# Mutating a minibinder against a Rieske domain-containing protein

The target is a Rieske domain-containing protein from Gemmatimonadota.

Target sequence: MRWRRNYDMVDQNQSHVWTRVAGLDQCAPGNLLGVEADGLRIVLANVDGTIYALEDQCSHQDLPLSDGYLEDDQVECIYHGARFDACTGTATALPGIKPVTTFNVDIRGGDIYVEIAG

Starting binder: QVVFDDRGFIPPDELTEVSDPAEAVRLLRAAAKALAGREEGILIVKYRDEDGRLMRSSNRPRALSDEQVERNLELAEAGRILAMQVRLQ

Folding the sequences together gives this model.
Amino acid sequence: MRWRRNYDMVDQNQSHVWTRVAGLDQCAPGNLLGVEADGLRIVLANVDGTIYALEDQCSHQDLPLSDGYLEDDQVECIYHGARFDACTGTATALPGIKPVTTFNVDIRGGDIYVEIAG
Amino acid sequence: QVVFDDRGFIPPDELTEVSDPAEAVRLLRAAAKALAGREEGILIVKYRDEDGRLMRSSNRPRALSDEQVERNLELAEAGRILAMQVRLQ
């Protein structure tokens, strides 16, 4: 009984699913849209027609980014002005330091799908 | 119900609950008027979509188009809006 080997180049928690989180018309250019999917809080940012998805929690404080706003390609936390690059999640203005997790996005038939680890 | 204060700031967790569709419509129309033409401000709307999922939209004034306003009003008329927050700054 030695079957543990057929596994294991990949973290066994790395099954990913594409989940529909919103219609594209629900997140117009320049807007943020906070959604819940698979137990995660996700914020969608529409940067000039391109949708990016980030964890909806400012890494500086436990506050939703979806309460803030989108300025060009930067998501700004409402409370202390931490900023994050919408595409990469990288902190770009203090007090933001740690990056925010990002998710892959696919647009299918006018719907927004996000790839989430299952 | 008015969600503005004299500083134009409402803490992130203080959305005003709205249970009456007619009141939601009135507040959304007032918010659209108050935000019209401004560079600063935000409208936040907590609502349920057709699948029952909790949604939270954050609209800057320049992204609060006539189409988006109409969409928000349709949500209100359907009784899907749970809470709102408007900031002018």

Every structure and outcome here is a computed prediction, and none has been checked by experiment.

## Round 1: Arg62 to Tyr

Changing Arg62 to Tyr in a binder loop leaves the ranking about level. The arginine forms a salt bridge with target Glu71, whereas tyrosine rests against target Gly30, so one contact may offset the other. The starting design remains the template, the best design so far and the base for the next mutation.

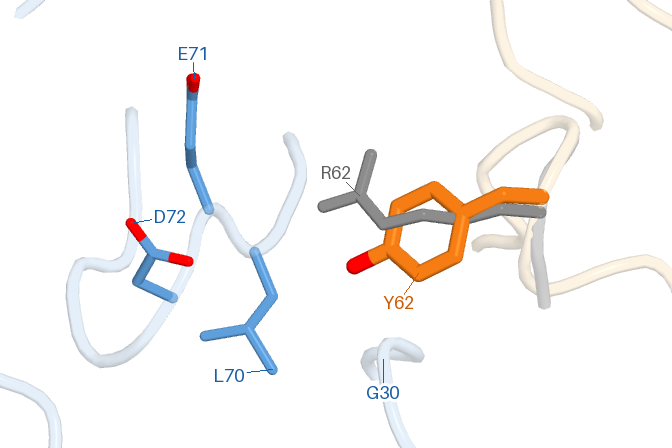
Arg62 to Tyr, with the old side chain in gray, the new one in orange, and target Gly30, Leu70, Glu71 and Asp72 in blue. The close-ups each come from a single predicted structure, whose polar contacts are dashed; the text counts only contacts that most of the models share.

## Round 2: Tyr47 to Thr

With Tyr47 to Thr, on the binder's first strand, predicted affinity decreases. Tyrosine hydrogen-bonds to target Gln26, and threonine is probably too short to reach it. The variant cannot be placed reliably on the target, so that explanation rests on the template alone.

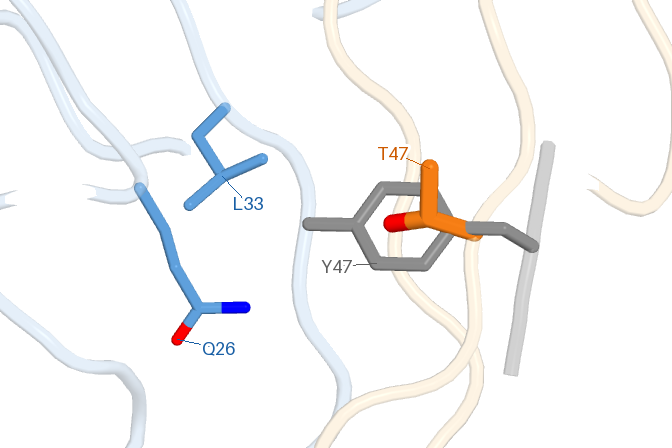
Tyr47 to Thr beside target Gln26 and Leu33.

## Round 3: Met55 to Arg

Met55 to Arg, on the binder's second strand, ranks far worse. Methionine lies against a hydrophobic patch formed by target Leu33 and Val35. No dependable complex emerges with arginine, plausibly because its charge would be pulled out of water onto a nonpolar surface.

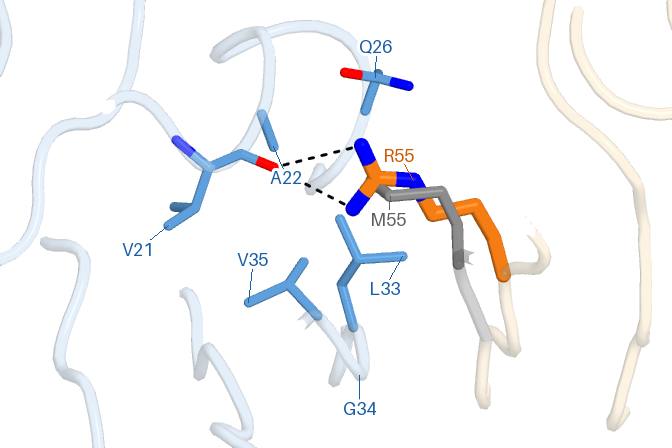
Met55 to Arg near target Leu33, Gly34 and Val35.

## Round 4: Arg71 to Glu

In the binder's second helix, Arg71 to Glu is computed to be unfavorable. Arginine sits against target Asp25, forming a salt bridge with its side chain and a hydrogen bond with its backbone. The variant's binding geometry is uncertain, but glutamate would likely turn that attraction into repulsion.

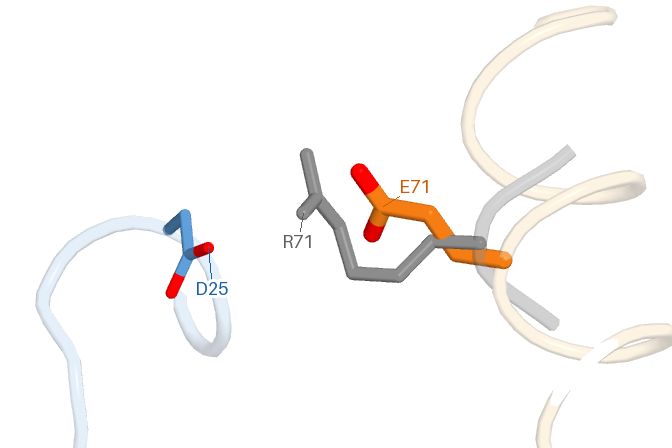
Arg71 to Glu with target Asp25.

## Round 5: Arg53 to Phe

Arg53 to Phe, on the binder's second strand, scores below the template. The arginine hydrogen-bonds to the backbone of target Arg20, although this brings two positive charges close together. Phenylalanine can supply neither charge nor bond and leaves the docking unresolved, which suggests that the polar contact is worth its cost here.

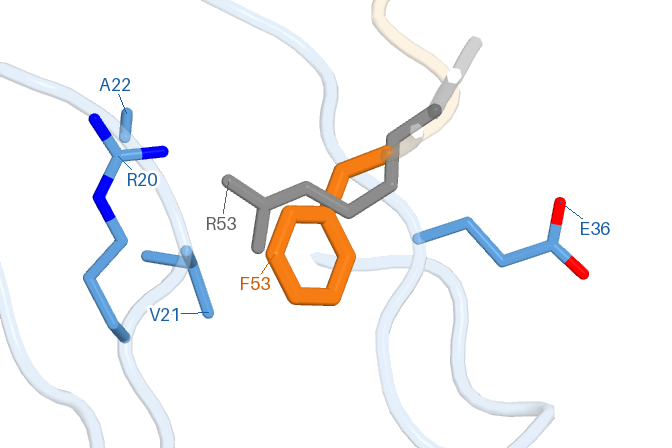
Arg53 to Phe among target Arg20, Val21, Ala22 and Glu36.

## Round 6: Arg53 to Val

At the same binder position, Arg53 to Val also ranks worse. Valine generally suits a strand, but its side chain cannot hydrogen-bond to the backbone of target Arg20. That loss may be the reason, though there is no trustworthy model of this complex to inspect.

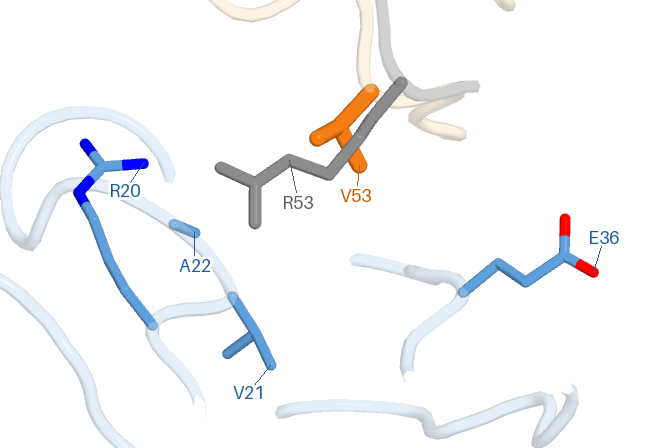
Arg53 to Val near target Arg20, Val21, Ala22 and Glu36.

## Round 7: Arg53 to Gln

Predicted affinity is essentially unchanged by Arg53 to Gln. The binder gives up its bond to target Arg20, and glutamine only grazes target Glu36. That bond is therefore dispensable in the model, perhaps because a neutral polar residue relieves the repulsion while staying comfortable in water. The template keeps Arg53.

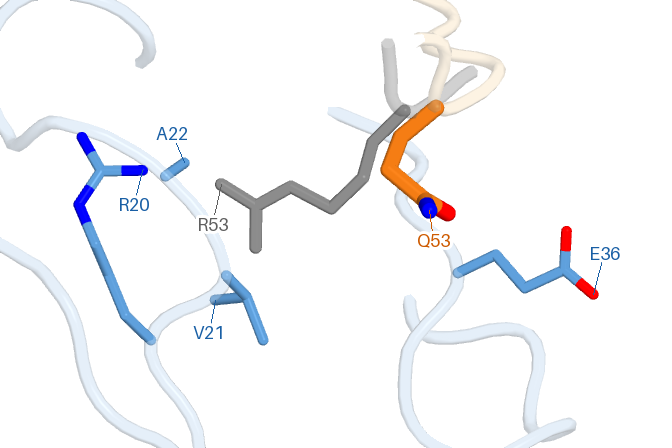
Arg53 to Gln with target Arg20, Val21, Ala22 and Glu36.

## Round 8: Ile44 to Leu

On the binder's first strand, Ile44 to Leu ranks better. Both side chains lean on target Asp67, so the contacts do not explain the gain. Leucine branches farther from the backbone and may simply fit the space more easily. This variant becomes the template.

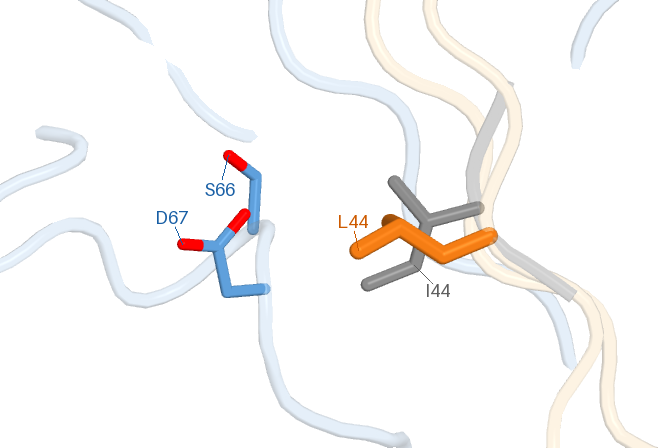
Ile44 to Leu beside target Ser66 and Asp67.

## Round 9: Arg53 to Val

Applied to the Leu44 template, Arg53 to Val causes a large decrease in predicted affinity. The arginine still bonds to the backbone of target Arg20, and valine again yields no convincing arrangement. Losing a polar side chain may contribute, but the contacts do not say why the penalty is steeper now.

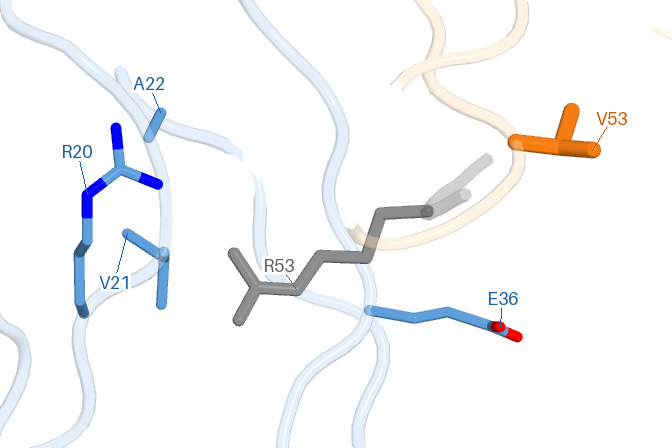
Arg53 to Val, overlaid on the earlier design's pose, with target Arg20, Val21, Ala22 and Glu36.

## Round 10: Ser58 to Ile

Ser58 to Ile, on the binder's second strand, scores far below the template. Serine pairs backbone to backbone with target Leu32 and also hydrogen-bonds to the backbone of target Gly68. Isoleucine has no hydroxyl and probably crowds the paired strands, though its placement cannot be established.

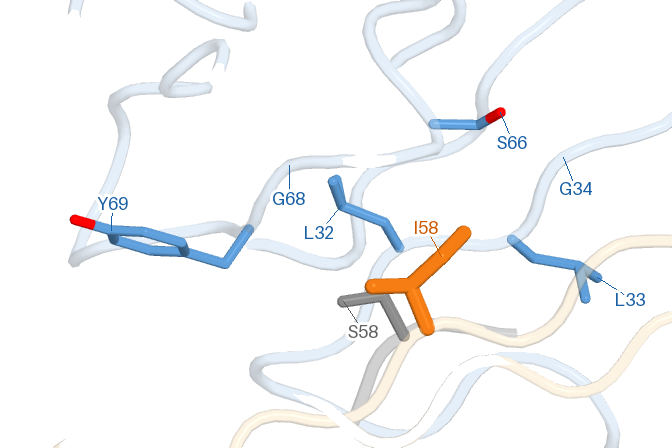
Ser58 to Ile among target Leu32, Ser66, Gly68 and Tyr69.

## Round 11: Ser58 to Thr

The Ser58 to Thr variant ranks worse. Threonine preserves the pairing with target Leu32 and touches target Tyr69, but its other hydrogen bond moves from the target's Gly68 backbone to that of Ser66. Binder Pro12 also loses contact with target Asp67. Even one extra methyl group seems to disturb this site, and serine stays.

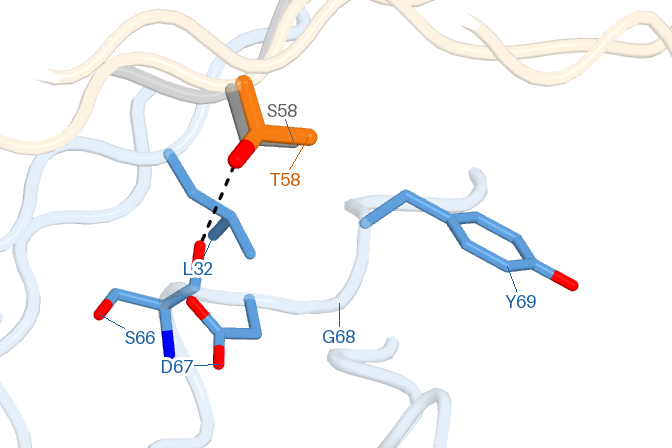
Ser58 to Thr with target Leu32 and Ser66 through Tyr69.

## Round 12: Arg87 to Ile

On the binder's third strand, Arg87 to Ile is computed to be about neutral. Arginine contacts target Ile78 and hydrogen-bonds to the backbone of target Asp67, while isoleucine merely brushes Ile78. Those arginine contacts apparently add little overall. The template is unchanged.

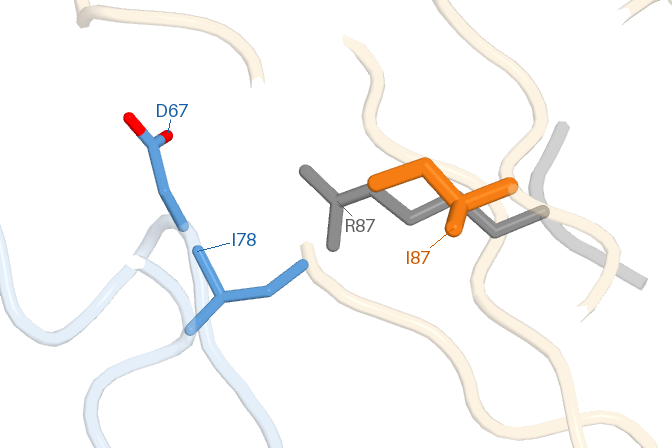
Arg87 to Ile near target Asp67 and Ile78.

## Round 13: Ile42 to Ala

With Ile42 to Ala, on the binder's first strand, predicted affinity increases. Isoleucine rests on target Tyr69, whereas alanine makes no consistent contact. Elsewhere, binder Arg53 gains contact with target Val21, and binder Pro12 comes away from target Asp67 and Tyr79. The smaller side chain may let the binder settle differently, although the contacts give no clear cause. Ala42 joins Leu44 in the template.

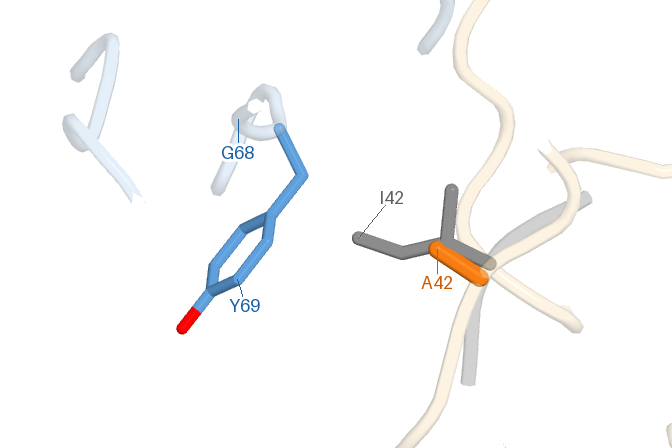
Ile42 to Ala beside target Gly68 and Tyr69.

## Round 14: Arg56 to Thr

Arg56 to Thr, on the binder's second strand, scores above the template and is carried forward. Backbone pairing with target Gly34 survives, and threonine nestles against target Ser66. The arginine's salt bridge to target Asp67 disappears, but binder Lys46 forms one instead.

A compact, strand-favoring residue may fit better here while lysine takes over the charge pairing. The gain comes despite binder Tyr47, Arg53 and Arg62 losing their contacts with target Leu33, Val21 and Glu71, respectively.

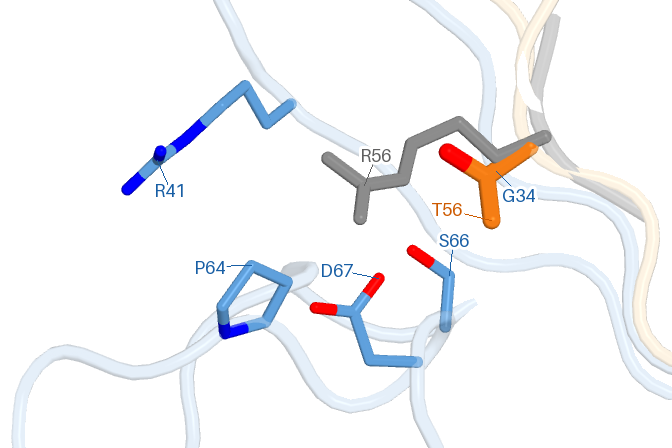
Arg56 to Thr among target Gly34, Ser66 and Asp67.

## Round 15: Leu44 to Tyr

Changing the binder's Leu44 to Tyr is computed to be unfavorable. Leucine touches target Asp67, while tyrosine lies against both Asp67 and Gly68 and hydrogen-bonds to their backbones. Binder Tyr47 also regains target Leu33, and binder Gln68 bonds to target Asn31. These added contacts do not account for the decline, which might reflect the cost of accommodating a bulky ring. Leu44 stays.

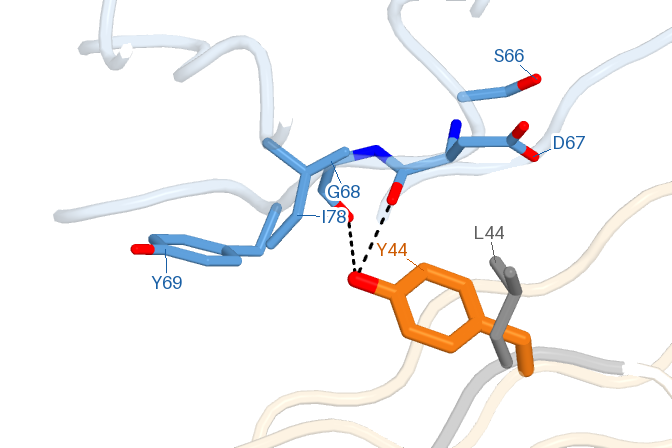
Leu44 to Tyr with target Ser66 through Tyr69 and Ile78.

## Round 16: Arg53 to Val

On the template carrying Ala42, Leu44 and Thr56, Arg53 to Val ranks better. By now the arginine has no hydrogen bond to target Arg20 and only skims that residue and target Glu36. Valine makes similarly faint contact with target Glu36 and Arg41.

With little left to lose at the interface, valine's preference for strands or the removal of a positive charge may prevail. This template differs from that of round 9 at both positions 42 and 56, so neither alone can be credited with the reversal. Val53 is kept.

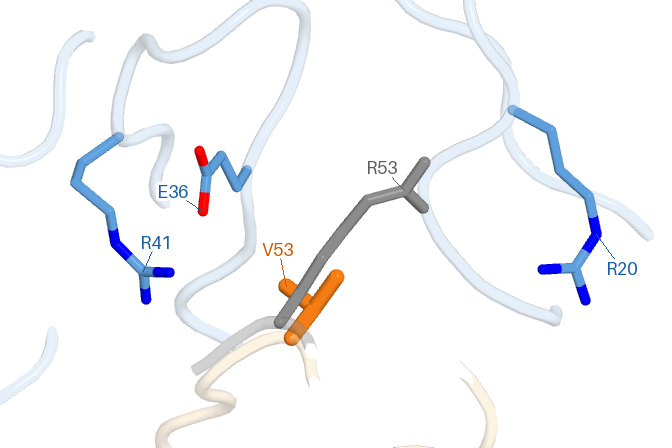
Arg53 to Val near target Arg20, Glu36 and Arg41.

## Round 17: Met55 to Asp

After Met55 to Asp in the binder, predicted affinity decreases sharply. Methionine still covers target Leu33 and Val35 in the template, and the aspartate variant finds no well-defined position. Since either charge is heavily penalized, the patch probably needs a nonpolar partner.

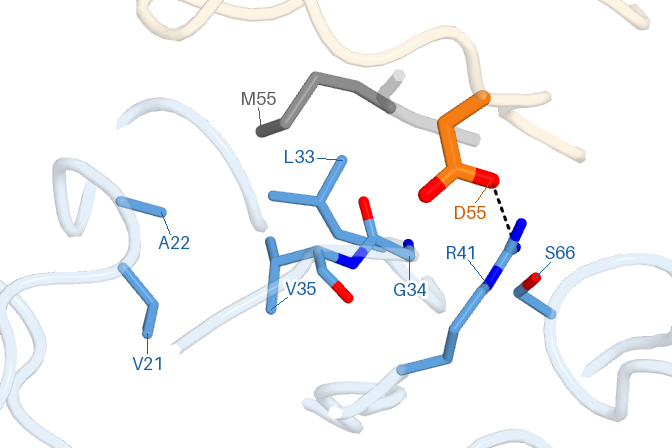
Met55 to Asp near target Leu33, Gly34 and Val35.

## Round 18: Tyr47 to Arg

The binder with Tyr47 to Arg ranks far worse. Arginine is long and can donate hydrogen bonds, yet no reliable model shows it replacing tyrosine's bond to target Gln26. Together with the threonine result, this suggests that the site prefers the shape and reach of an uncharged aromatic side chain.

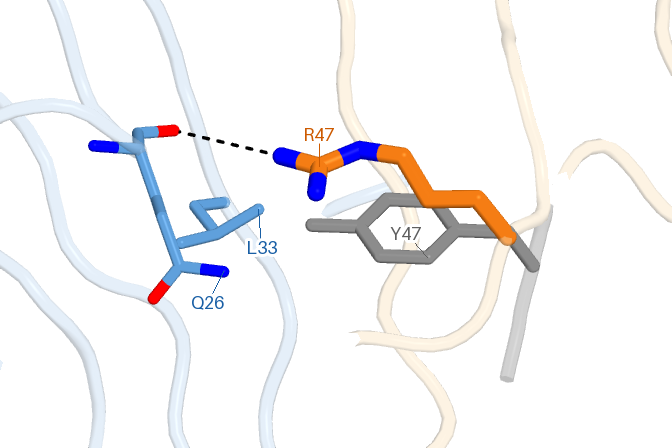
Tyr47 to Arg beside target Gln26 and Leu33.

## The resulting design

The best design is the template from round 16, which combines Ile42 to Ala, Ile44 to Leu, Arg53 to Val and Arg56 to Thr. It ranks far better than the start, and its interface is predicted with confidence.

Final binder: QVVFDDRGFIPPDELTEVSDPAEAVRLLRAAAKALAGREEGALLVKYRDEDGVLMTSSNRPRALSDEQVERNLELAEAGRILAMQVRLQ

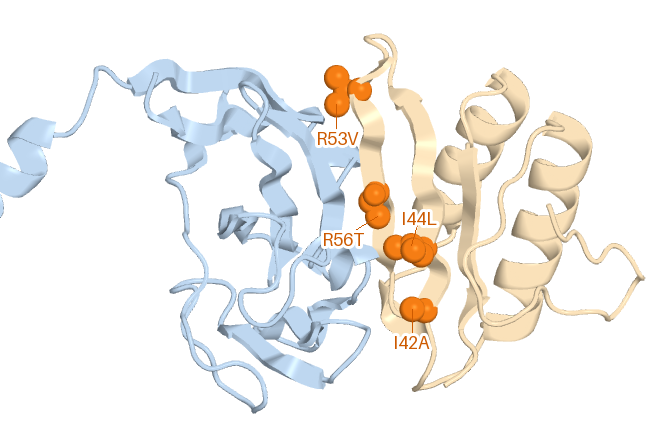
The whole final complex, with the target in pale blue, the binder in pale orange and the side chains that differ from the start as orange spheres.

## What this target wants from a binder

The predictions favor a binder strand that pairs with the target's backbone, joining binder positions 56 and 58 to target Gly34 and Leu32. Along it, they favor compact threonine at 56, small serine at 58 to bond with target Gly68, and hydrophobic methionine at 55 over target Leu33 and Val35.

Around that strand, the preferred side chains are tyrosine at 47 for target Gln26, arginine at 71 for target Asp25, leucine at 44 against target Asp67, and a small alanine at 42. The modelled interface also has salt bridges from binder Lys46 and Arg60 to target Asp67 and Glu71, and hydrogen bonds from binder Asn59 and Gln68 to target Asn31, though no mutation tests these directly. Binder positions 62 and 87 each tolerate the one substitution tried.

In the binder, the predictions argue against charge at 55, larger branched residues at 58, glutamate at 71, tyrosine at 44, and threonine or arginine at 47. Position 53 depends on its surroundings: polar side chains fare best in templates where it bonds to target Arg20, and valine is favored only in the one where that contact has already faded.